The target is a protein from an Armatimonadota bacterium containing the N-terminal domain of an ATPase F1/V1/A1 alpha/beta subunit. Its site spans strands and loops, mixing hydrophobic side chains with glutamates.

The target sequence: MVVGKIWRISGPLVIAENMKGAQVYEVVEVGDEALIGEIIGLEGDRAIIQVYEDTGGLTVGEKVVGTGKPLLPY

The starting binder, a 125-residue nanobody: QVQLVESGGGSVQAGGSLRLSCAASGNTFSLIAMGWFRQGPGKEREGVASIIWNIGKTYYTDSVKGRFTISQDNAKNTIYLQMNSLKPEDTAMYFCAGANTLLVRDGKPSNFAYWGRGTQVTVSS

The two are predicted to dock like this:
Amino acid sequence: MVVGKIWRISGPLVIAENMKGAQVYEVVEVGDEALIGEIIGLEGDRAIIQVYEDTGGLTVGEKVVGTGKPLLPY
Amino acid sequence: QVQLVESGGGSVQAGGSLRLSCAASGNTFSLIAMGWFRQGPGKEREGVASIIWNIGKTYYTDSVKGRFTISQDNAKNTIYLQMNSLKPEDTAMYFCAGANTLLVRDGKPSNFAYWGRGTQVTVSS
């Protein structure tokens, strides 16, 4: 289980750091409210995340928790 | 087309337990989430609990937290609602619902595309 933290928030996009081991298309829980997002890119130990819920309450430094699973089953 | 069939409703005394089941059939590949709603006499339909299939994330309305548990059996395309410590105010028609979206946190019926016919739960004092 990957646990990182929010490094940057830009509208519905969140960049998280400390995301080594995360995978593209992995569903993640973003922030203390555990908003649902999806990793759309990886750069080093950072993940670029599309957040599907309102990000207005998020702040830099909140946790990001990987689920290890994509939205669609295989 | 997705079909949802509830079962397990009935009458119990306050403090009792019931377990509801909902089997999904048809083109279930589009189901991202499922959940339970309830509607009491003269009241609006309200969300009770929901689960996102692939990741197992659950949501509950505050009045049932700690008493009700939603769960899933992927092999049977079935969700369950274990209802413990039942109260008379839990009396309602309980509906199974399915969604093509993961946006089910707020428990709004409008996010759910598929509905069962419902099963009655009656809790007597």

Numbering runs sequentially along each chain, without an antibody scheme. Every structure here is predicted and every binding outcome inferred from those predictions, with nothing measured. Each round mutates the current lead, initially the starting nanobody.

What happens when R105G removes an arginine side chain from the binder's CDR3 loop? The design is predicted to bind far worse. R105 hydrogen-bonds to the backbone of target E33 and A34 and forms a salt bridge with target E53. Glycine has no side chain to do either job, and the nanobody cannot be placed reliably.

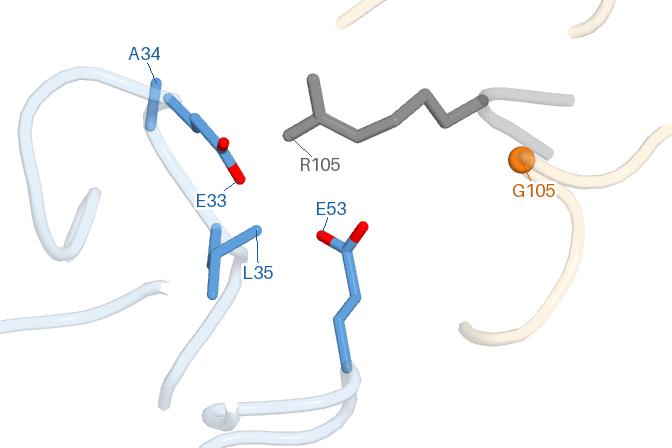
R105G beside target E33, A34 and E53, with the old side chain gray, the new residue orange and the target's residues blue. Only one of the repeated predictions is pictured each time, with dashes for its possible hydrogen bonds; some don't hold up in repeat predictions, and the text doesn't count them.

What about L103T, in the same loop? This is a poorer predicted binder. Leucine rests against the ring of target Y52, whereas the shorter, more polar threonine hardly reaches it, probably giving up useful packing.

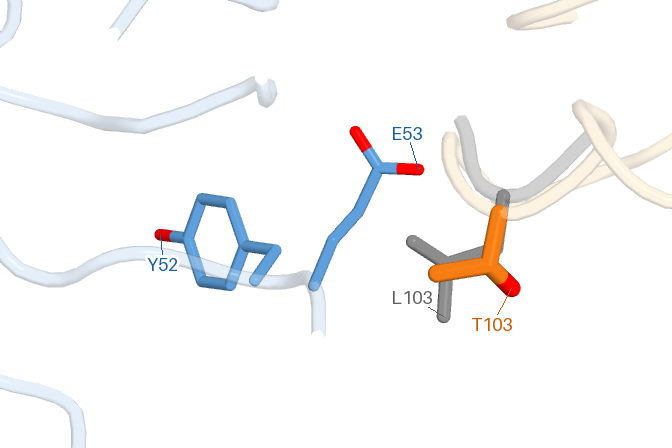
L103T near target Y52 and E53.

Turning to CDR2, how does N54T fare? It is predicted to impair binding. N54 hydrogen-bonds to the backbone of target P70 and lies against target L71 and P73. With threonine, no dependable pose emerges; although polar, it may be too short and branched to stand in.

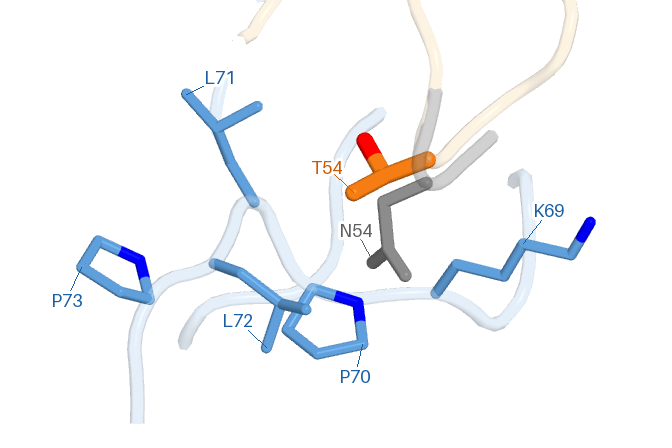
N54T beside target P70, L71 and P73.

And serine at that position, N54S? The nanobody is predicted to bind worse. Serine hydrogen-bonds to the backbone of target L71 instead of P70 and lacks asparagine's packing, suggesting that a hydrogen bond to this loop is not enough by itself.

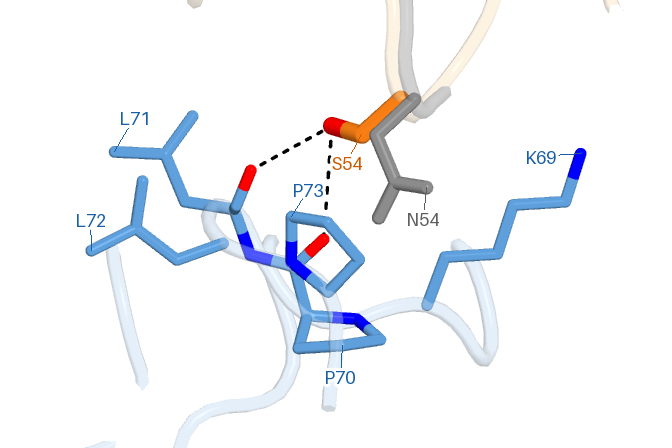
N54S with target residues K69 through P73.

What does K57V do in CDR2? It makes a much poorer predicted binder. Lysine pairs its charged tip with target E29 while packing against target I36. Valine offers hydrocarbon without the charge or reach, which may be why the complex has no convincing arrangement.

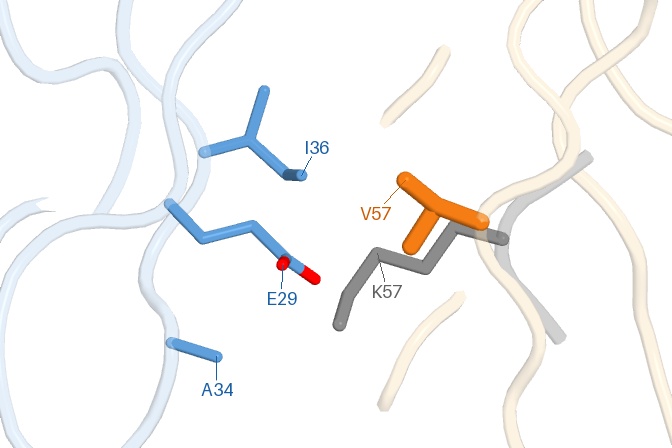
K57V near target E29, A34 and I36.

Suppose I52L in CDR2 comes together with L102P and D106N in CDR3: what then? The combination is predicted to bind far better and becomes the current lead. Binder position 52 still meets target I36. P102 keeps leucine's contacts with target Y52 and L71, though not I36 in this model, and position 106 has no consistent contact before or after. Elsewhere, binder I32 gains target L72, while binder N54 loses target L71. Proline may stiffen CDR3 in a suitable shape, but this round cannot assign credit to any one mutation.

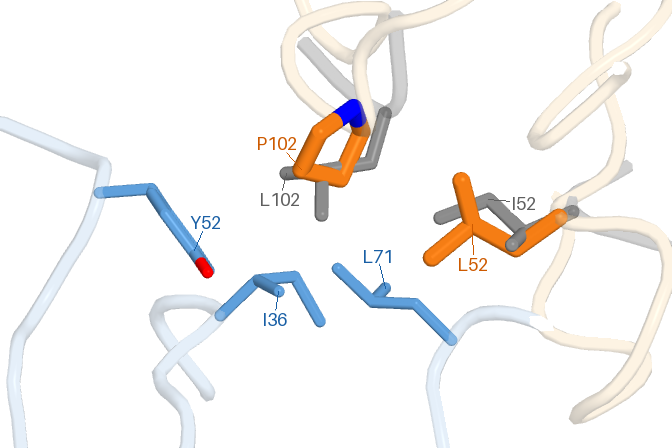
L102P and I52L with target I36, Y52 and L71.

On this new lead, how does K57H compare? It is predicted to impair binding greatly. Histidine touches and hydrogen-bonds to target E29, but the salt bridge and the packing against target I36 are gone. Since histidine is mostly neutral, both replacements at 57 point to a preference for a long, positive side chain.

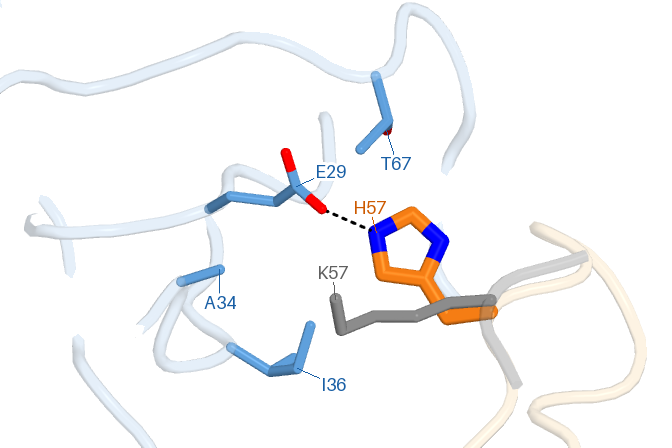
K57H among target E29, A34, I36 and T67.

Does adding a hydroxyl in CDR1, through F29Y, matter? Predicted binding is about the same, and the lead stays. Either ring only grazes target L72, so the hydroxyl probably has little to engage. Binder N54 picks up a contact with L72, without evident benefit.

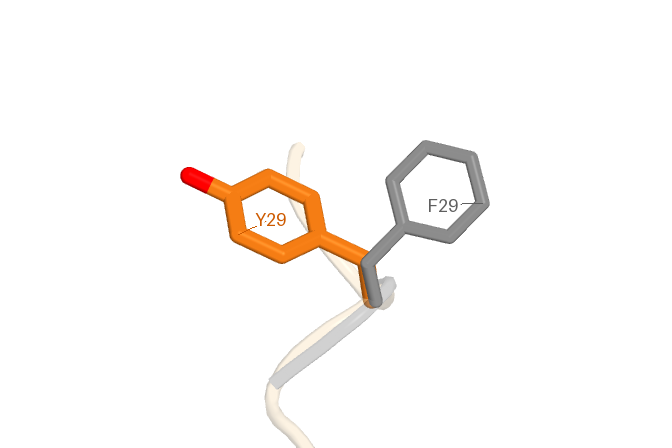
F29Y, with no target residue near enough to be drawn.

What follows from L31N and I32F in CDR1, plus L52F in CDR2? The design is predicted to bind about as well, and is not carried forward. Binder position 31 still just brushes target L72, and F32 keeps isoleucine's packing against target L71 and L72. Binder F52 retains target I36 and adds L71, while binder L103 gains target E53. Larger hydrophobic side chains seem tolerated in this combination, but extra contacts need not mean a gain.

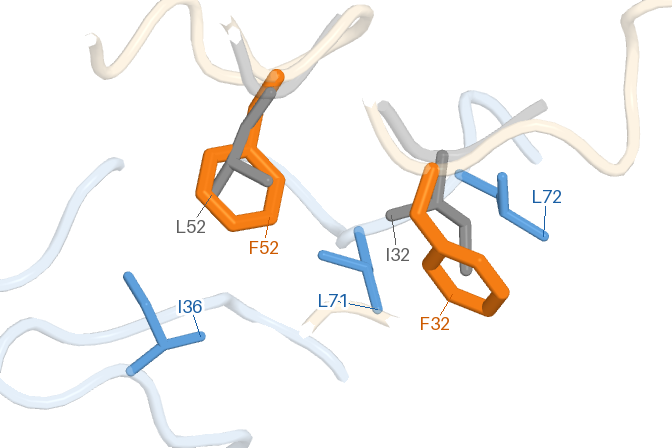
I32F and L52F beside target I36, L71 and L72.

How about S30T and I32K in CDR1 with Y59P in CDR2? Together they give a far poorer predicted binder, whose placement is uncertain. In the lead, binder S30 and Y59 only skim target L72 and I36, respectively, while I32 sits against target L71 and L72. A charge beside those leucines could be costly, and proline could distort the backbone at 59, but their effects cannot be separated.

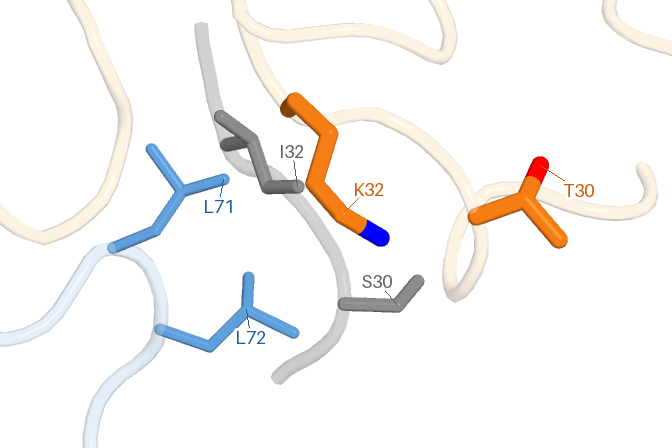
I32K and S30T near target L71 and L72.

What if F29W and S30A accompany R105Y? The result is predicted to bind worse. Both CDR1 positions remain at the fringe of target L72. Y105 lies against target E53 and D54, without arginine's backbone hydrogen bonds or salt bridge. Binder Y59 gains a hydrogen bond to target E53, but binder K57 loses its salt bridge and I55 its contact with target T67. The new contacts apparently do not make up for the old.

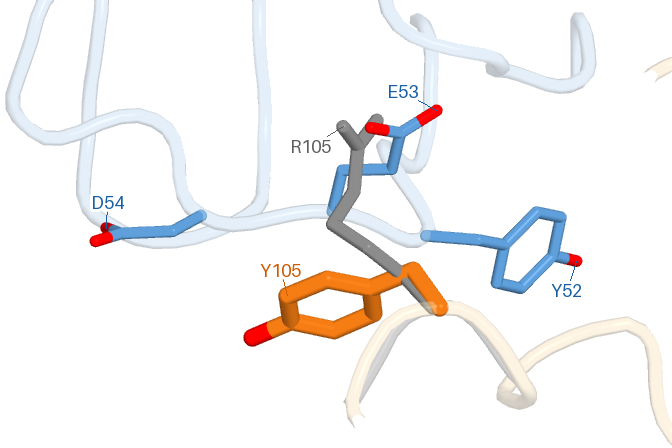
R105Y with target Y52, E53 and D54, the old binder laid onto the new pose.

How does N54D, trading an amide for a carboxylate, turn out? Binding is predicted to be far worse, and no trustworthy pose results. Asparagine can donate a hydrogen bond to the backbone carbonyl of target P70. Aspartate has nearly the same shape but cannot donate, and would likely point a negative charge at that oxygen.

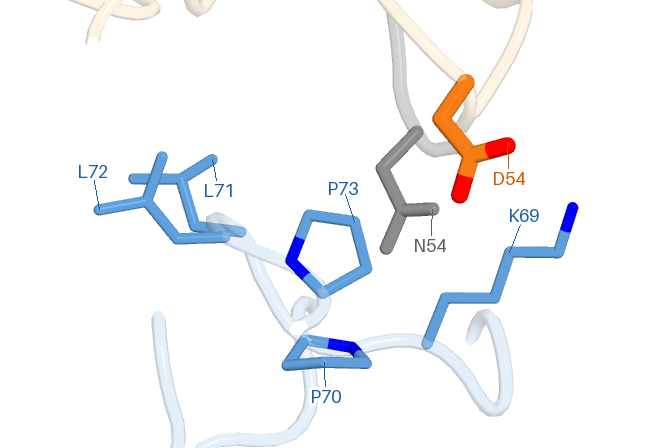
N54D alongside target P70, L71 and P73.

What comes of putting a charge into CDR3 with L103R? It is predicted to improve binding, and this design becomes the current lead. Arginine preserves leucine's packing against target Y52 and adds a hydrogen bond to that residue's backbone. Its long stem plausibly supplies the reach threonine lacks, while its tip provides the donor; no salt bridge appears.

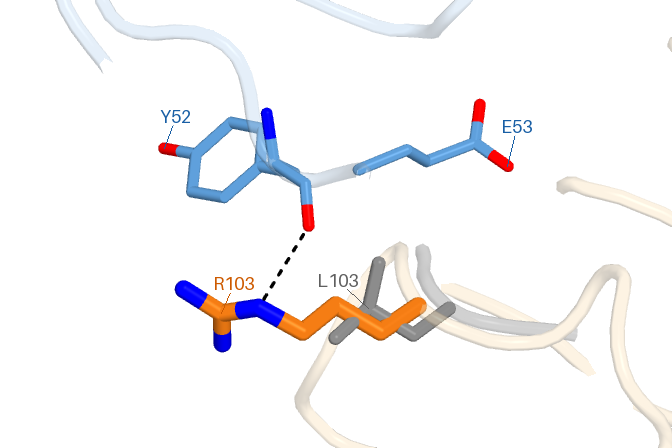
L103R beside target Y52 and E53.

Next door, what is the effect of P102Q? The mutant is a much poorer predicted binder. In the current lead, P102 nestles against target I36, Y52 and L71. Glutamine keeps the latter two but loses I36, and a flexible, polar residue probably suits this hydrophobic patch less well.

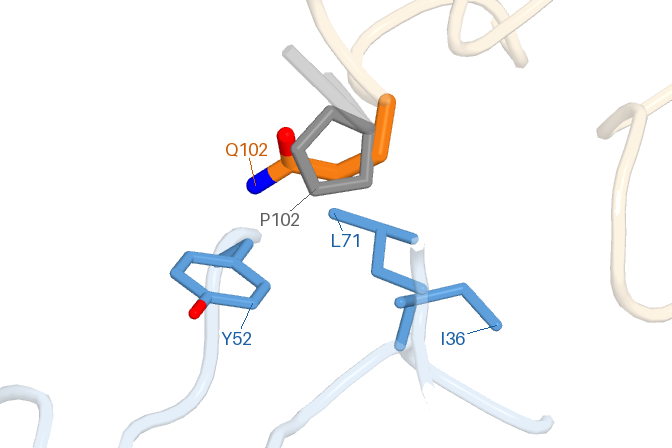
P102Q among target I36, Y52 and L71.

Where do L31I, L52Q and R105T, one in each CDR, take the design? They are predicted to impair binding severely. Binder position 31 remains peripheral, but Q52 scarcely meets target I36, where leucine packs. T105 touches target E53 without arginine's salt bridge or backbone hydrogen bonds. Other contacts shift too, with binder K57 trading target E29 for the backbone of A34. The losses at 52 and 105 may both contribute.

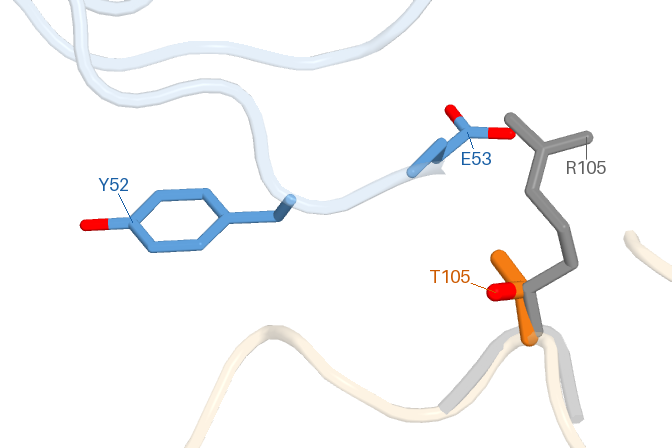
R105T near target Y52 and E53, with the old binder superposed on the new pose.

What if L52I, P102L and R103L restore the starting residues, leaving only D106N? This nanobody is predicted to bind far worse than the lead. Binder positions 52 and 102 keep their partners, but L103 loses the hydrogen bond and only grazes target Y52 and E53. Binder I32 also parts from target L71 and L72, and binder I55 from target T67. The lead's residues may therefore jointly help seat the other loops.

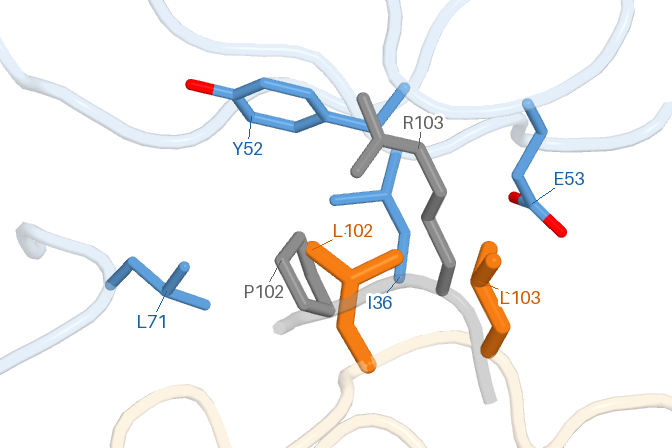
P102L and R103L with target I36, Y52, E53 and L71.

How does a large aromatic ring fare, with P102W? It yields a far poorer predicted binder. Tryptophan contacts target Y52 and L71 but loses I36. Binder I32, I55 and R103 also lose their packing against target L71, T67 and Y52, respectively. Taken with glutamine, this suggests that proline's compact, constrained shape matters beyond hydrophobicity.

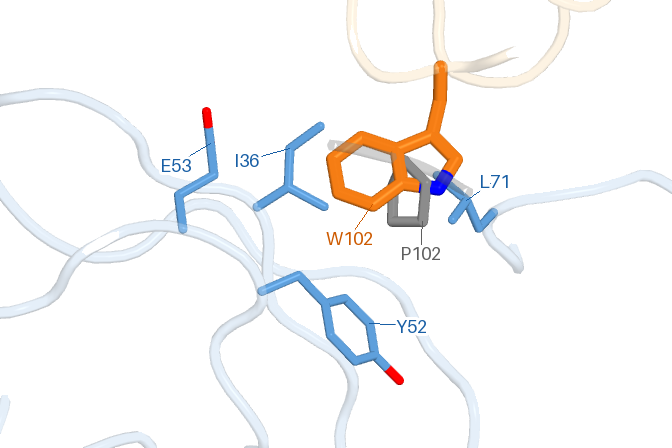
P102W beside target I36, Y52 and L71.

The best design overall carries I52L, L102P, L103R and D106N. It is predicted to bind far better than the start, with a confidently modelled interface.

Its sequence: QVQLVESGGGSVQAGGSLRLSCAASGNTFSLIAMGWFRQGPGKEREGVASILWNIGKTYYTDSVKGRFTISQDNAKNTIYLQMNSLKPEDTAMYFCAGANTPRVRNGKPSNFAYWGRGTQVTVSS

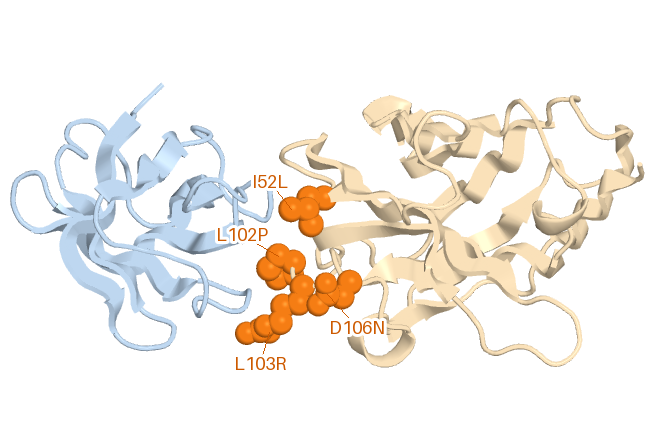
The whole final complex, with the target pale blue, the binder pale orange and side chains that differ from the start as orange spheres.

So what does this target want? The predictions favor hydrophobic packing surrounded by well-placed polar contacts. On the binder, that means a compact proline at 102 against target I36, Y52 and L71, with nonpolar side chains at 32 for target L71 and L72, at 52 for target I36, and at 55 for target V27 and T67, although 55 is never varied. They favor asparagine at 54 for the backbone of target P70. They also favor long, positive side chains: lysine at 57 for target E29, arginine at 103 for target Y52, and arginine at 105 for target E53 and the backbone of E33 and A34.

The predictions argue against shortening or neutralizing 57 and 105, putting threonine at 103, replacing the amide at 54 with a hydroxyl or acid, and placing a bulky or polar residue at 102. Less certainly, since the evidence comes from combined mutations, they discourage a charge at 32, a polar residue at 52 and proline at 59. Binder positions 29 to 31 lie at the rim and show no sign of carrying the interface.